The target is a DUF1735 domain-containing protein from Siphonobacter, and the sequence shown may be one domain of it: MKRLFLVLALLSAGIGFYSCTPEPHFDNVPVITFESISKNTKLDGFGNKTDSLVIAVKFQDGDGDLGVSSTLKEDSLLYKTTYNYQVRTFRQVKGAPVEISQTISNSGNFPRLRDDNKIGPIEGTLSRAILIYPGTVPKNDTLSFKIKIMDRARNVSNEISTTQVVVNQ

The binder is a minibinder of 86 residues, and it starts from this sequence: QESRAERILRRLIAALESGDPAALINLFMVRVRDPDDPGTYRYMLFVDGYAFAVESSDPDMTPRELASLFRKNAADFSALLEAPAQ

Backbone model:
Amino acid sequence: MKRLFLVLALLSAGIGFYSCTPEPHFDNVPVITFESISKNTKLDGFGNKTDSLVIAVKFQDGDGDLGVSSTLKEDSLLYKTTYNYQVRTFRQVKGAPVEISQTISNSGNFPRLRDDNKIGPIEGTLSRAILIYPGTVPKNDTLSFKIKIMDRARNVSNEISTTQVVVNQ
Amino acid sequence: QESRAERILRRLIAALESGDPAALINLFMVRVRDPDDPGTYRYMLFVDGYAFAVESSDPDMTPRELASLFRKNAADFSALLEAPAQ
């Protein structure tokens, strides 16, 4: 009786140890939060104003599969056919946000964020620089952006919204 | 003769110094906490298929400070270049 319980207890402990429950939905889907949007306005030699926007998000990913390589063979299909950083652009029109058609032009691919082949959590800040050309929006227009990221397993993060920024002033 | 990657890095440094990082289309800037050394951060610049990285213990580098760090380390260019060199 005692020896049988001891053997069962050891087997139960071993089974529990090897019975790792995957945490795919909690830890494997990337999560982002809005950090900041900043603006820097530059004049050219003719007095034309160009607004440089930097959108910063914090990210967390439980298995560290963020980013895509432009040169690694295993990433070639993703790199050529997808964007892992996805941007939607909105203008305030009569107090309501209206999505504008230029959103895809600010989407893109950021590189692999781990420099090893290990699986494990990563966290950090991801920033994207966006240029607002004169004449692409009305003077003193108000923009906001919505951002999602995608990992190499094609899991898409939650979508965040930036605060508003006045451009073309 | 300056390689294409070296030219891109020089332009990245200049854009960060001027406060105009969007002057280079498709620029990403990433700060990743080193999972093996929590006091160290890896700062990455990515544009036009090239990635450059440096390490720092400073969690809050401004674009100008980051540019200075890349410039200080530019003599060892191969240590800065990440993908796509591989």

Every structure and every verdict on binding here is a computer's prediction; nothing has been measured. In the starting model, the binder lays its first strand, F28 to R33, along a target strand running from E123 to R128, and the two backbones hydrogen-bond to each other. Side chains fill in around that pairing. The binder's F28 sits among the target's Y85, G108, N109, F110, L126 and R128, while V30 meets the target's F59 and L113. From the binder's second strand, M44 reaches L113 and F46 reaches F110 and P111. At one edge, the binder's D20 forms a salt bridge with the target's K42, and nearby A22 makes small contacts with S52, A129 and L131. At the other edge, the binder's D36 lies close to the target's D116, two like charges. Each design below changes the best version so far, called the template.

The first design carries two substitutions in the binder, N to G at position 26 and V to F at position 32. The predicted effect is positive, and this design becomes the template. In the loop before the first strand, N26 used both backbone and side chain to hold the target's R128; G26 keeps only the backbone hydrogen bond. On the strand, V32 made slight contact with the target, whereas F32 rests against L113 and I122. The larger nonpolar side chain probably suits this greasy patch, though the two substitutions are not separated. Elsewhere, the binder's E82 gains hydrogen bonds to the target's S70.

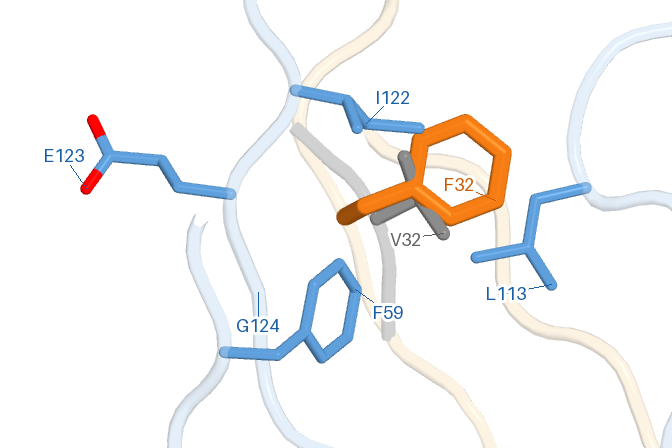
V to F at position 32, near the target's F59, L113 and I122, with the old side chain in gray, the new one in orange and the target's residues in blue. The close-ups each come from a single predicted structure, whose polar contacts are dashed; the discussion ignores those that don't recur across predictions.

The next design substitutes M to L at position 29 and F to V at position 32. The predicted effect is negative, so the template stays. L29 keeps the backbone pairing with the target's S127 but loses the side-chain contact that M29 made there. V32 still touches the target's L113 and I122, with less bulk. The smaller contact surface may explain the result, but either substitution could be responsible, and R33 even gains a salt bridge with the target's E123.

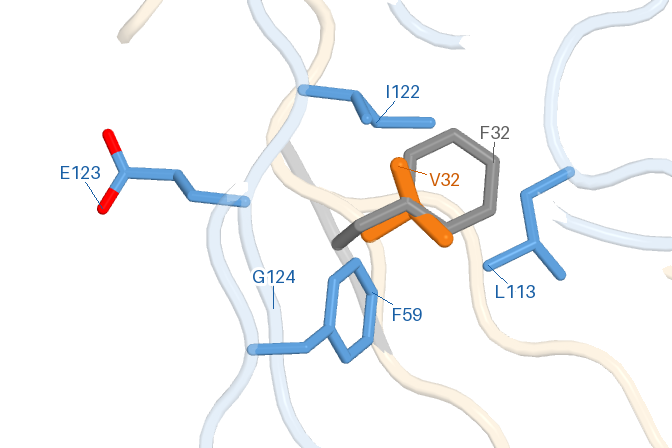
F to V at position 32, beside the target's L113 and I122.

Now the binder takes F to V at position 28 and A to I at position 83. The predicted effect is strongly negative, and the template is kept. F28 fills a broad site between the target's Y85, G108, N109, F110, L126 and R128; V28 reaches only L113 and L126. The whole pose also changes, and I83 finds no lasting contact. Losing a large aromatic ring from this site is a likely cause, although the second substitution clouds the case.

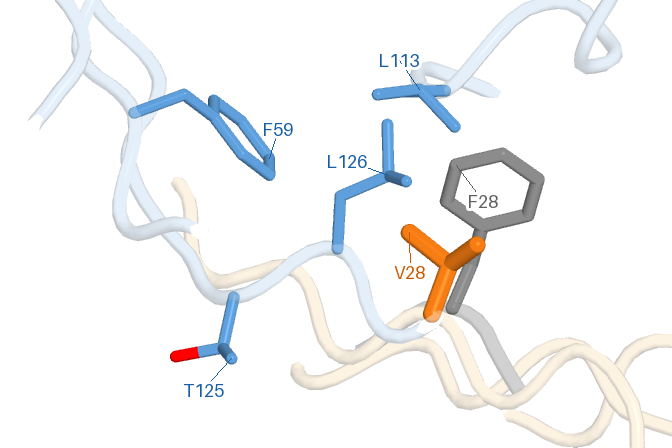
F to V at position 28, near the target's L113 and L126, with the old binder laid onto the new pose.

Another design combines A to F at position 22 with D to E at position 36. Here the predicted effect is positive, and the design takes over as the template. In its loop, A22 touched the target's S52 and A129; F22 covers V54, S127, R128 and A129. D36 had a salt bridge with the target's K118 but sat near the like-charged D116. E36 gives up that salt bridge, rests on P121 and lies near another acid, E23. The added nonpolar surface at position 22 is the likelier source of the gain, but the pair is untested apart. R33 also regains its backbone pairing and salt bridge with the target's E123, while some backbone bonds from G26 and L27 are lost.

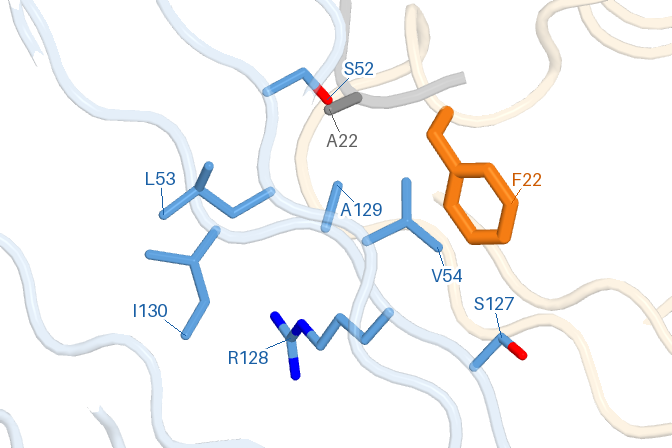
A to F at position 22, beside the target's V54, S127, R128 and A129.

L to P at position 27 and F to W at position 28 come next. The predicted effect is negative; the template does not change. Position 27 lies in the loop leading into the pairing strand, and both L27 and P27 make only light contact with the target's S127, R128 and A129. W28 keeps most of the aromatic site but no longer touches N109. Proline's rigid backbone may fit poorly here, yet the contacts alone do not settle which substitution costs more.

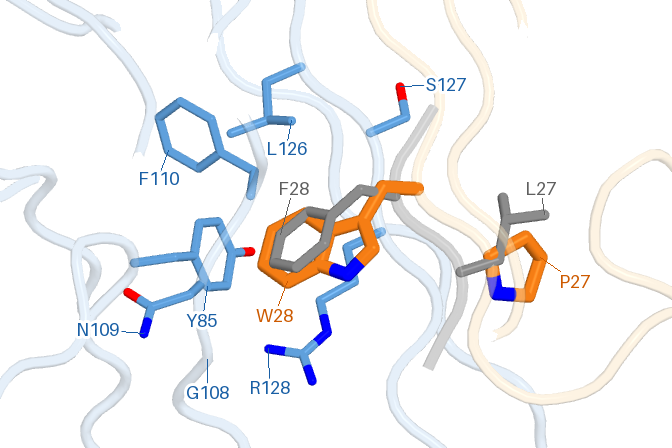
L to P at position 27 and F to W at position 28, near the target's Y85, F110, L126 and R128.

The following design puts F to A at position 22 together with A to L at position 83. On prediction the effect is negative, and the template remains. A22 keeps contact only with the target's S52, leaving V54, S127, R128 and A129 uncovered by this side chain. L83 gains a contact with the target's P111, and the backbone bonds from G26 and L27 return. The binder also loses salt bridges from D20 to K42 and from D34 to R114. Lost nonpolar cover at position 22 may well outweigh the gains, though those lost salt bridges could contribute.

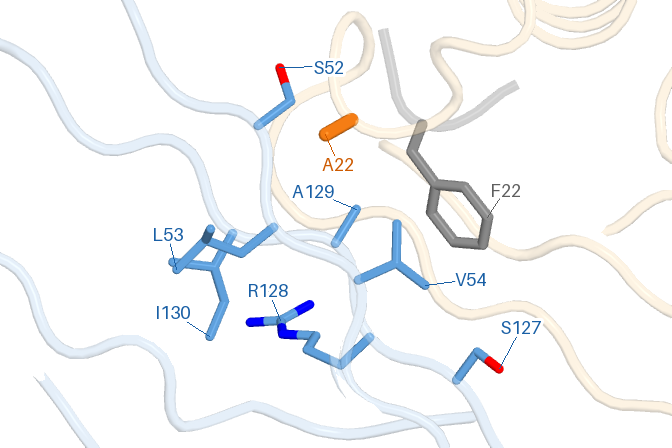
F to A at position 22, near the target's S52, V54, S127 and A129.

In this design, L becomes A at position 27 and R becomes K at position 31. The predicted effect is close to neutral, so the template holds. A27 touches the target as lightly as L27 did. K31 keeps the backbone pairing with the target's T125 but drops the side-chain hydrogen bond to it. That the shared backbone pairing survives may be why so little changes. F22 moves toward the target's N40 and T41, and D20 loses its salt bridge with K42, evidently without a clear penalty.

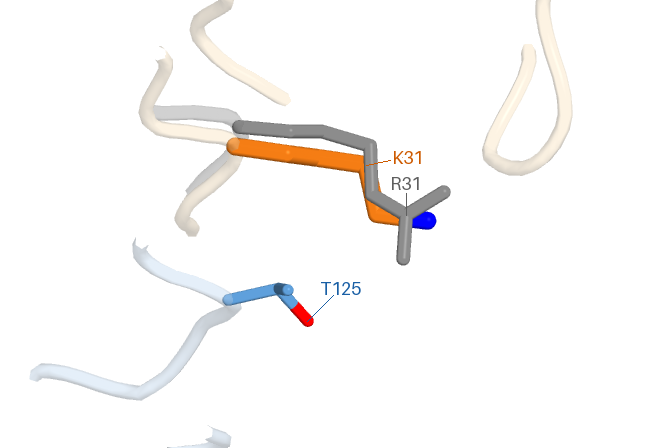
R to K at position 31, beside the target's T125.

R to K at position 31 appears again, now with P to L at position 35. Little difference is predicted, and the template is retained. K31 behaves as before. In the loop after the first strand, P35 rests on the target's P121, I122 and E123; L35 instead touches F26, P121 and E123 and adds a backbone pairing with P121. One nonpolar side chain replaces another, which fits the neutral result. E36 also regains a salt bridge with the target's K118.

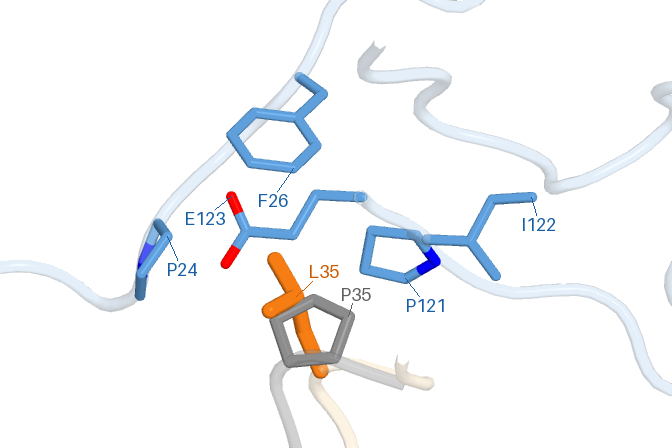
P to L at position 35, near the target's F26, P121 and E123.

Next, L to A at position 27 is paired with M to L at position 29. The predicted effect is negative, and the template stays in place. A27 again makes the same light contact, and L29 keeps the backbone bond to the target's S127. The pose shifts, with F22 moving toward the target's N40 and T41, but a similar move accompanied a neutral result earlier. As L27 to A was also tolerated then, suspicion falls on L29, though its listed contacts do not show why.

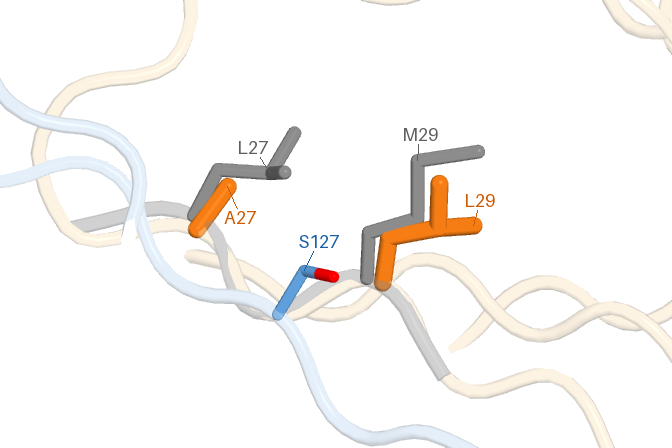
L to A at position 27 and M to L at position 29, near the target's S127.

Two nonpolar positions change together: F to V at 32 and M to L at 44. The predicted effect is roughly neutral, leaving the template as it was. V32 still meets the target's F59 and I122 but not L113. L44, on the second strand, moves its contact from the target's L113 to P111. Both new side chains remain nonpolar, which may be enough here. The binder's D34 loses its salt bridge with K118, while R42 gains contact with D115.

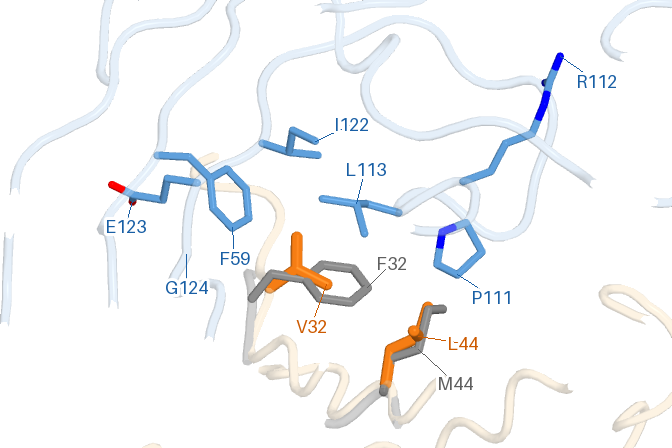
F to V at position 32 and M to L at position 44, near the target's F59, P111, L113 and I122.

I to D at position 25 is then tried with R to K at position 31. No clear change is predicted, and the template goes on. I25, in the loop, rests against the target's L131, while D25 only grazes it. K31 once more keeps the backbone pairing with T125 and loses the side-chain bond. An acid facing a leucine is not an obvious match, so the contact at position 25 probably contributes little.

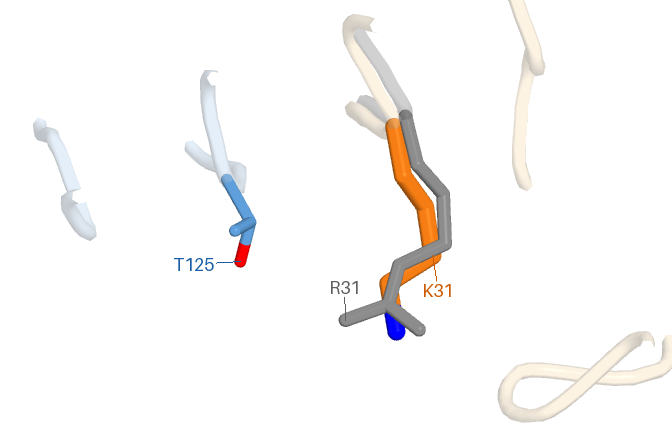
R to K at position 31, beside the target's T125.

A charged substitution, F to R at position 32, now joins R to K at position 42. The predicted effect is negative; the template is unchanged. R32 gives up contact with the target's F59, L113 and I122 for a hydrogen bond to the backbone of L113. R42 held that same backbone and formed a salt bridge with D115, but K42 in the binder has no steady partner. The pose shifts too. Placing a charge in a nonpolar patch is a plausible cost, as is losing R42's bonds, and the two cannot be told apart.

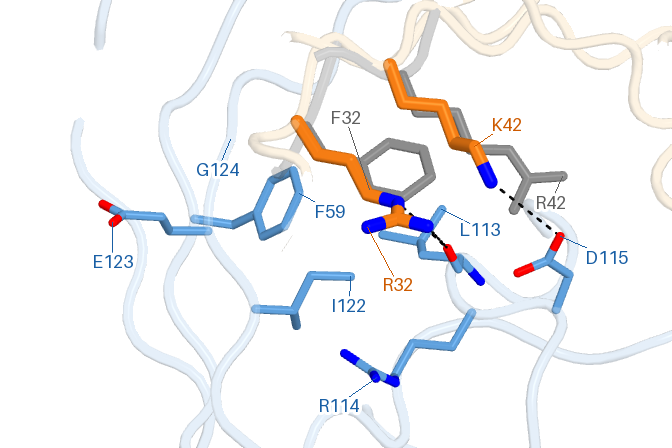
F to R at position 32 and R to K at position 42, near the target's F59, L113, D115 and I122.

F to W at position 28 returns, this time beside G to I at position 49. The predicted effect is near zero, and the template is kept. W28 touches the same target residues as F28: Y85, G108, N109, F110, L126 and R128. I49 grazes the target's S70 just as G49 did. One large aromatic side chain seems able to stand in for the other. This also makes proline at position 27 the likelier problem in the earlier pairing with W28.

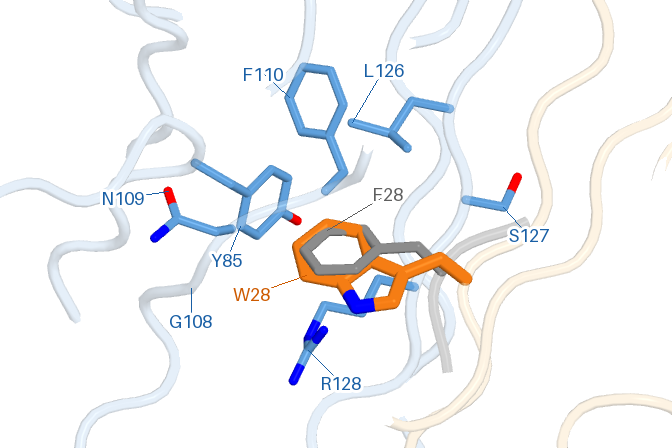
F to W at position 28, among the target's Y85, F110, L126 and R128.

Another design has F to I at position 32 and R to H at position 33. It is predicted to do about as well as the template, which therefore stays. I32 keeps contact with the target's L113 and I122 but leaves F59. H33 retains the backbone pairing and side-chain contact with E123 but not the salt bridge. A nonpolar side chain at 32 and an intact backbone pairing at 33 may be sufficient.

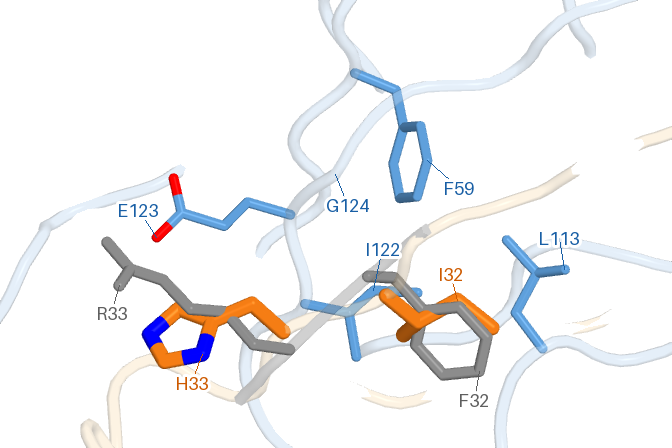
F to I at position 32 and R to H at position 33, near the target's L113, I122 and E123.

L to K at position 27 and F to L at position 46 are combined next. The predicted effect is negative, so the template survives. K27 touches the target's S127, R128 and A129 as faintly as L27 did, and L46 still rests on P111. The contacts hardly explain the drop. Adding a positive charge near the target's R128 is one possible cost; losing the aromatic ring at 46 is another.

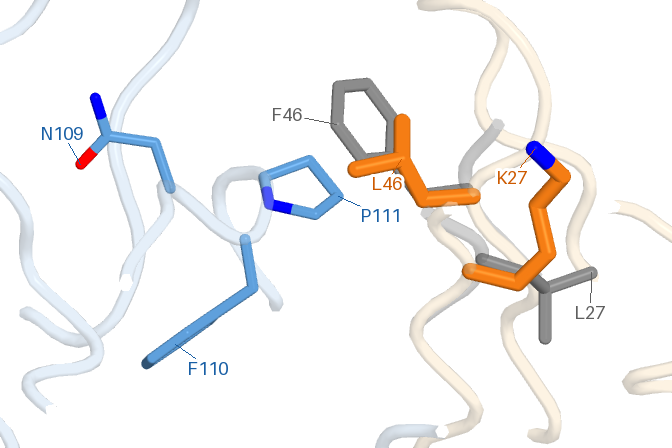
L to K at position 27 and F to L at position 46, near the target's N109, F110 and P111.

Finally, P to S at position 35 is tried with E to Q at position 82. The predicted effect is negative, and the template stands. S35 keeps only the contact with the target's P121, losing I122 and E123. E82 lightly touched S69, S70, T71 and P111 from the binder's third helix; Q82 makes no steady contact. The pose shifts, and F22 leaves V54, S127 and R128 for N40 and T41. A small polar side chain probably covers this spot less well than proline, but the change at 82 may share the blame.

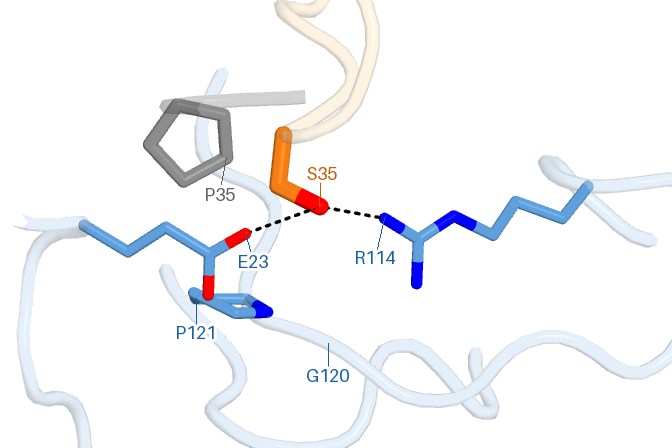
P to S at position 35, near the target's P121, with the old binder laid onto the new pose.

The overall best is the design that brought in F22 and E36, which also carries G26 and F32 from the first design: QESRAERILRRLIAALESGDPFALIGLFMVRFRDPEDPGTYRYMLFVDGYAFAVESSDPDMTPRELASLFRKNAADFSALLEAPAQ

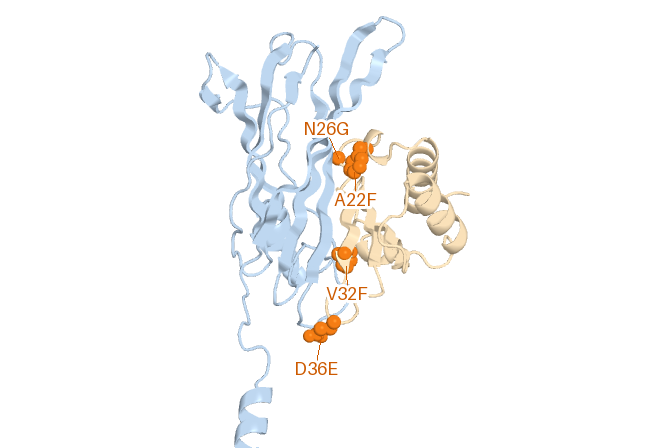
The whole complex, with the target in pale blue, the binder in pale orange and the side chains that differ from the start as orange spheres.

What this target appears to want is a strand paired with its own E123 to R128 stretch, with nonpolar side chains filling the patches around it. Position 28 is the clearest anchor. The predictions favor a large aromatic residue there, F or W, and the one design with a small V fares much worse, though it carried a second change. Position 22 favors F over A in both directions tested, each time alongside another substitution. Position 32 accepts F, V or I, so its need is for a nonpolar side chain rather than an aromatic one; R there is best avoided, with the caveat that R42 changed too.

M29 looks worth keeping, since both designs with L29 are predicted to be weaker. Position 31 is forgiving: K replaces R repeatedly without clear loss while the backbone pairing to T125 remains. At position 35, P or L suits the target's P121 better than S appears to. Position 27 tolerates A, while P and K each appear only in weaker designs. On the second strand, M44 can become L, whereas R42, which bonds to L113 and D115, and the aromatic F46 are safer left alone, because their substitutions were tested only in weaker pairs. The predictions therefore favor keeping the nonpolar contacts broad and the paired backbone undisturbed, and being wary of charge or small polar groups where the target is greasy.